The target is a GDSL-like lipase/acylhydrolase from Fusobacterium.

Target sequence: MYKVIMLGDSLINWNYKSSYINYGKNGYMTRDVLWLLDENKEIYGDIGILLVGVNDFFANMEFEKSKNYYAEIVKELEKRVKEIILISLLPTDKEIVNRKIELFNKWIKKNYSKNFLNLYLYFIDINLKMRVEYTTDGIHLNNKGYDLFNEILNKKVLELTLY

Starting minibinder sequence: MRRLKIVQAELKEIYKAAKKEAGDDKELQDALDIADFNIDSADELLEMIENGEASPEKKEQVKHFFQHKIGPHLKAVPQVAPVLDELFALIQ

All structures and outcomes here are computed predictions, plausible but untested by experiment.

The first variant is D33T/F37D/S41T, on binder helix 2. Originally, D33 grazes target L103 and K106, F37 nestles among target E102, N105, K106, F116, N118 and Y120, and S41 hydrogen-bonds to target N118. The predicted outcome for binding is a steep decline, with no reliable placement on the target. Trading a well-packed ring for a carboxylate near target E102 is a likely cause, though the threonines may contribute.

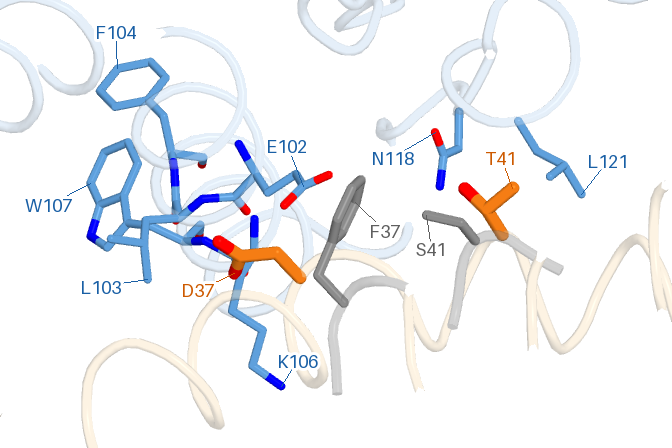
F37D/S41T overlaid on the earlier pose near target E102, K106, N118 and L121, with old side chains gray, new ones orange and target residues blue. These views use one predicted model apiece and draw its polar contacts as dashes; the text counts only contacts that most of the models share.

In N38H/H64Q/H68E, the old N38 skims target E102 and Y120, H64 leans on target I126 and hydrogen-bonds to its backbone, and H68 rests on target L128. Think of this as a predicted downgrade from the incumbent, still the starting design. The bound arrangement is uncertain, but helix 3 may lose its hold on that target loop without the histidine rings.

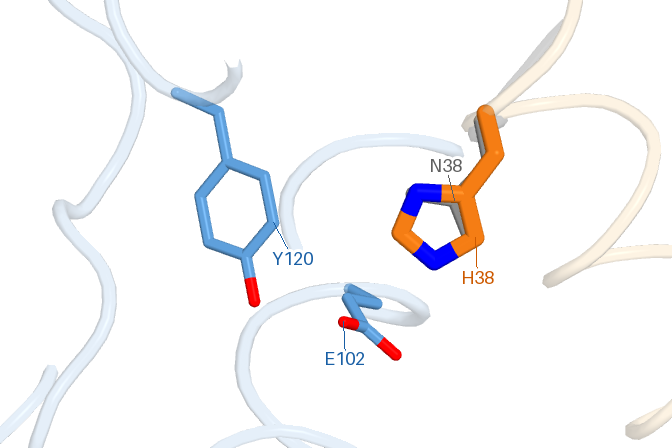
Binder N38H beside target E102 and Y120.

E27I/A31I replaces two residues that only brush target R99. This binder is expected to engage the target far less tightly than the incumbent does. No dependable complex emerges; perhaps branched, greasy side chains sit poorly beside the arginine's charge.

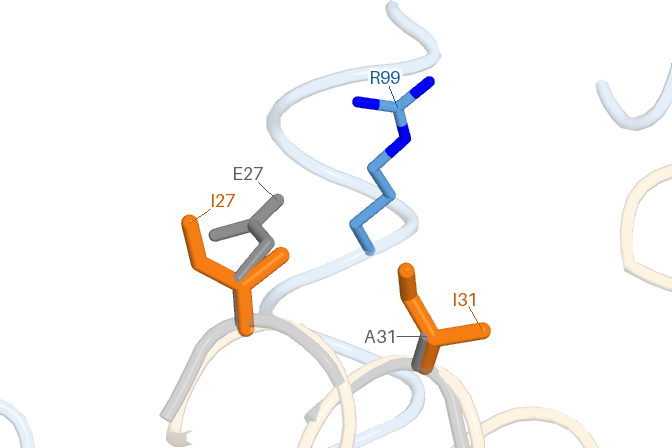
Binder E27I/A31I beside target R99.

A31D/M48Q/K59L changes the same alanine near target R99, plus two residues with no lasting target contact. The modelled outcome is an improvement, and this becomes the incumbent. Binder D31 forms a salt bridge with target R99, while Q48 lies against target Y122 and hydrogen-bonds to it. Binder S41 and E44 gain packing on target L121, and L45 leaves target Y122. Both new polar pairings plausibly help, but their shares can't be separated.

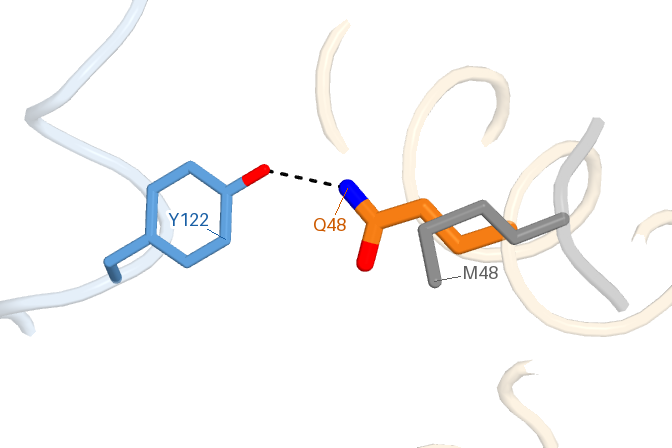
Binder M48Q beside target Y122.

Next is E10I/H64F: E10, on helix 1, has no steady partner on the target, and H64 rests against target I126. The change is predicted to help binding and is carried forward. F64 spreads across target D125, I126 and L128, although binder D40 stops packing against target K109. A nonpolar ring probably suits this partly hydrophobic loop. I10 makes no stable contact, but an indirect contribution remains possible.

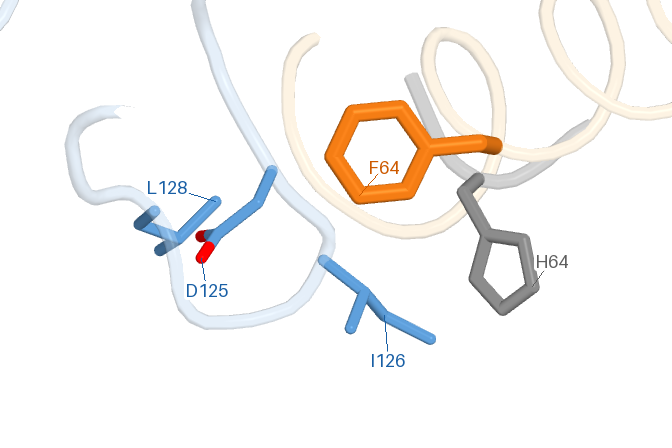
Binder H64F with target D125, I126 and L128.

F66Q/V80F/I91V alters positions on helices 3 and 4, none in sustained contact with the target. The computed outcome for binding is an improvement, so all three mutations join the incumbent. The new residues also stay off the interface, so contacts don't explain the gain. The binder's own helix packing may be involved.

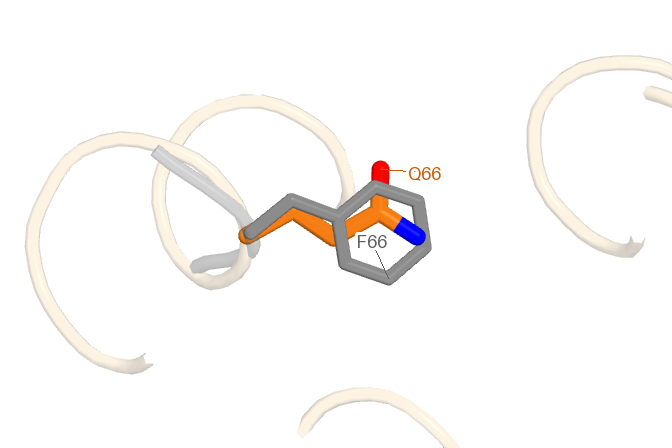
Binder F66Q, with no target residue near enough to draw.

D36Y/E44N/K69E changes three charged residues. D36 salt-bridges to target K106, E44 lies on target L121, and K69 pairs with target E102 while touching L128. Consider it a major downgrade to predicted binding. The variant finds no convincing docked position, probably because it removes both ion pairs and puts an acid opposite target E102.

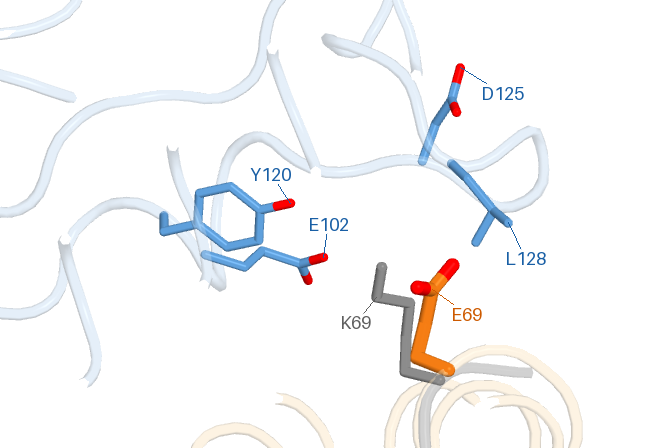
Binder K69E overlaid on the earlier pose, with target E102, Y120, D125 and L128.

With E27V/D30S, the outgoing E27 is at the fringe of target R99, and D30 sits against target L103. This binder is predicted to hold the target less tightly than the incumbent does. S30 hydrogen-bonds to target R99, and V27 has no regular partner. The new bond apparently can't repay the lost packing and the removal of two acids near the arginine.

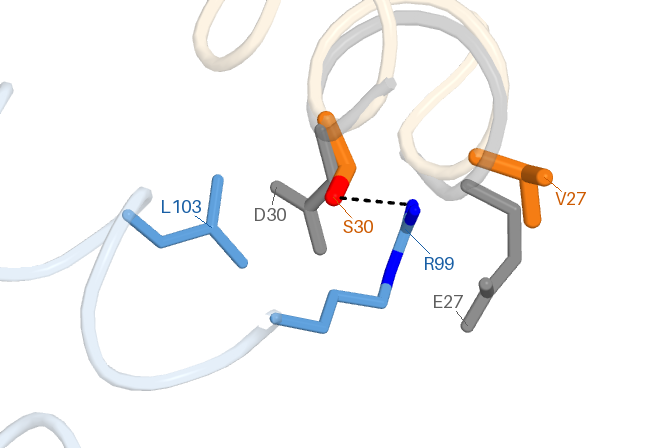
Binder E27V/D30S with target R99 and L103.

I34Y/S41L replaces I34, which fits against target R99, E102 and L103, and S41, which bonds to target N118 and touches L121. The modelled outcome for engagement is a heavy loss. With no trustworthy pose to inspect, crowding by the larger side chains is only an inference.

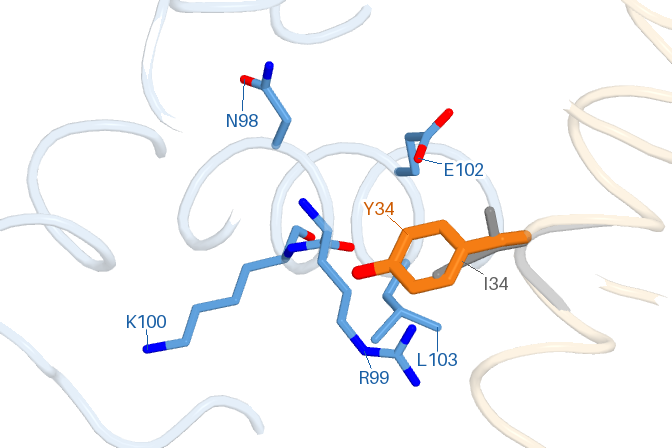
Binder I34Y overlaid on the earlier pose, near target R99, E102 and L103.

In D30M/D33E, the two aspartates start out against target L103 and K106, respectively. The change is expected to hurt binding. M30 keeps the contact with target L103, but E33 only grazes target L103 and K106. Looser packing at that lysine may outweigh a new salt bridge between binder E57 and target R131.

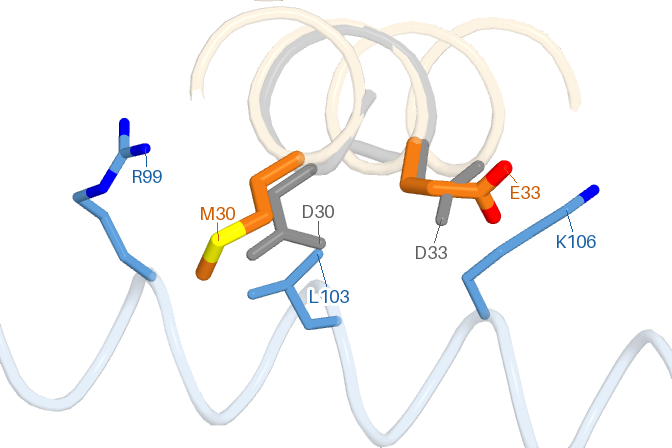
Binder D30M/D33E with target R99, L103 and K106.

D30Y/S41Q/F65L involves D30 on target L103, S41 at target N118 and L121, and F65 on target L121 and I124. The predicted result is a sharp decline, and the binding mode is unresolved. Leucine may underfill the phenylalanine's hydrophobic patch, while the other two mutations may add unwelcome bulk.

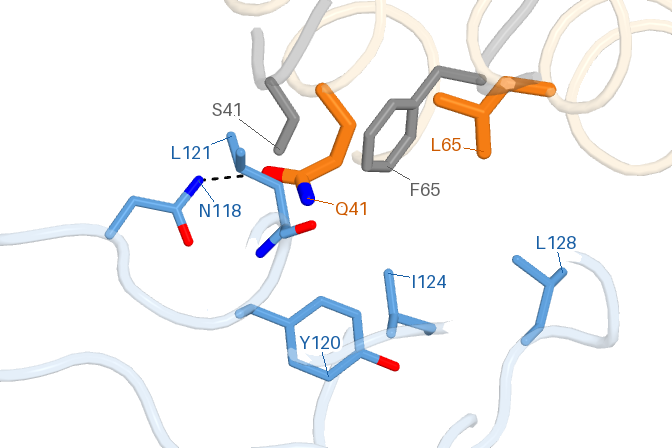
Binder S41Q/F65L near target N118, L121 and I124.

For D24N/D31K/D36E, D24 is a loop residue off the interface, while D31 and D36 pair with target R99 and K106, respectively. Think of it as a severe downgrade in modelled binding. E36 preserves its salt bridge and N24 stays uninvolved, but K31 loses target R99. Binder I34 also leaves that arginine, and binder N38 loses a hydrogen bond to target E102, though D40 regains packing on target K109. Repulsion between binder K31 and target R99 is the leading suspect.

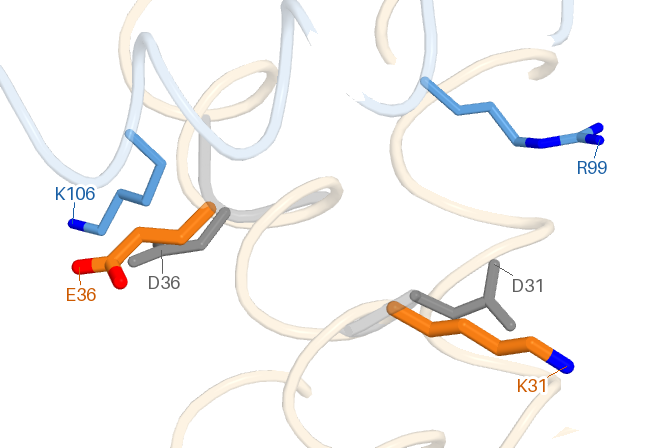
Binder D31K/D36E with target R99 and K106.

E27Y/S41A swaps the glutamate skirting target R99 and the serine bonded to target N118. The resulting binder is computed to engage much less tightly than the incumbent. Y27 remains marginal, and A41 touches target L121 but has no hydroxyl to offer N118. Binder N38, D40 and E44 also lose their respective hydrogen bond, salt bridge and packing with target E102, K109 and L121, though D40 now lies against that lysine. The serine's bond may help seat the whole helix.

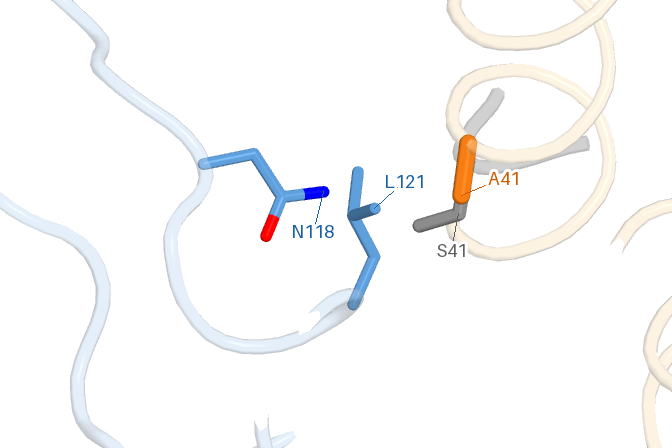
Binder S41A with target N118 and L121.

E27W/S41L puts larger residues at those same positions, by target R99 and N118. The expected outcome for engagement is a large loss. W27 finds no lasting contact, and L41 presses on target Y120 and L121 without the hydrogen bond. Binder I34 leaves target E102, and F37 leaves target F116 and N118. Helix 3 gains contacts with target I124 and L128, suggesting that the leucine tips the binder at helix 2's expense.

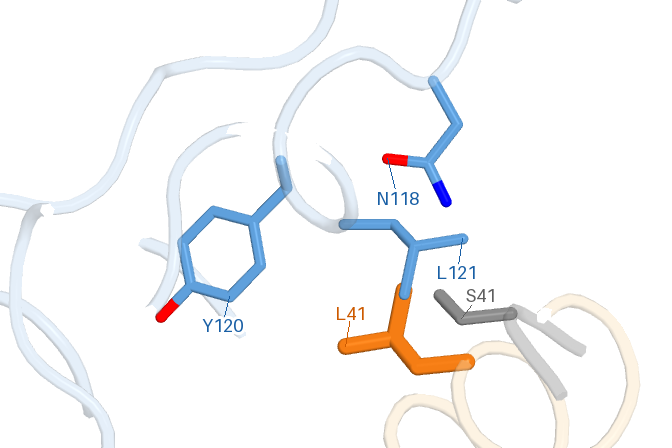
Binder S41L with target N118, Y120 and L121.

In S41E/F64Q/H68G, the old S41 bonds to target N118, F64 covers target D125, I126 and L128, and H68 now only brushes target L128. The change is predicted to hurt binding badly. E41 keeps the hydrogen bond but leaves target L121, Q64 loses target D125, and G68 stays marginal. Despite some gains elsewhere, binder I34 and F37 shed the same contacts as in E27W/S41L, hinting that size matters at position 41. Glycine may also weaken helix 3.

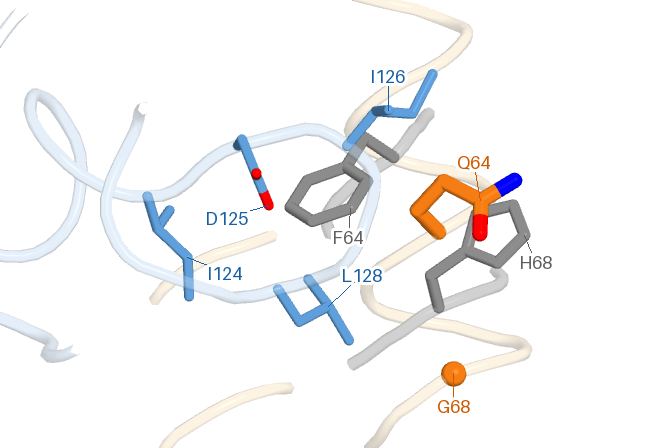
Binder F64Q/H68G with target I124, D125, I126 and L128.

I34Y/D40E/S41Y enlarges I34, which contacts target R99, E102 and L103; D40, which bridges target K106 and K109; and S41, at target N118 and L121. The modelled outcome for binding is a steep drop. No well-defined complex results, plausibly because two tyrosines can't fit where helix 2 lies close to the target.

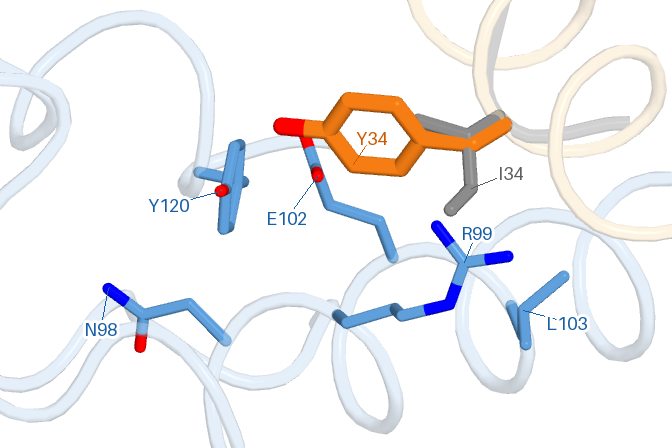
Binder I34Y overlaid on the earlier pose, near target R99, E102, L103 and Y120.

The best design overall carries E10I/A31D/M48Q/K59L/H64F/F66Q/V80F/I91V. It is predicted to bind far better than the start, with a confidently modelled interface.

Final sequence: MRRLKIVQAILKEIYKAAKKEAGDDKELQDDLDIADFNIDSADELLEQIENGEASPEKLEQVKFFQQHKIGPHLKAVPQFAPVLDELFALVQ

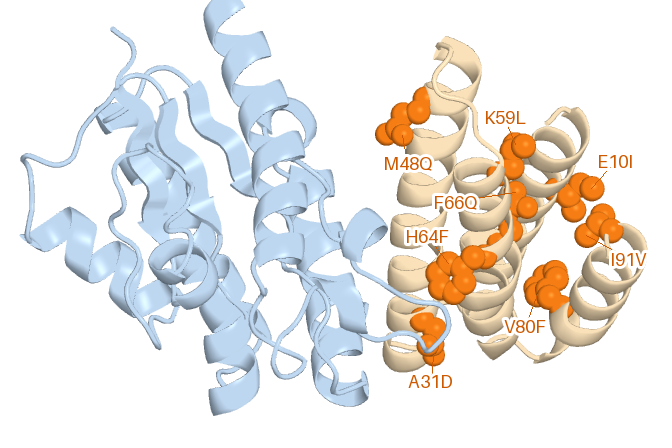
The final complex, with the target pale blue, the binder pale orange and side chains that differ from the start as orange spheres.

Against this target, the predictions favor a nonpolar core on binder helices 2 and 3. That means an aliphatic I34 by target L103, an aromatic F37 among target K106, F116 and Y120, F64 on the target's D125–L128 loop, and L45 and F65 on target L121. Around the core they favor complementary charges: binder acids at 31, 36 and 40 facing target R99, K106 and K109, and binder K69 facing target E102. Binder N38, S41, Q48 and Q61 supply hydrogen bonds to target E102, N118, Y122 and the L121 backbone, respectively.

Binder position 41 appears to need a side chain that is both small and polar. Every variant replacing the serine is predicted to bind far worse, although each also carries other mutations, so no single residue's effect is isolated. The predictions likewise argue against extra bulk at binder position 34, removing the rings at 37, 64 or 65, replacing D30, and reversing the charge at 31 or 69.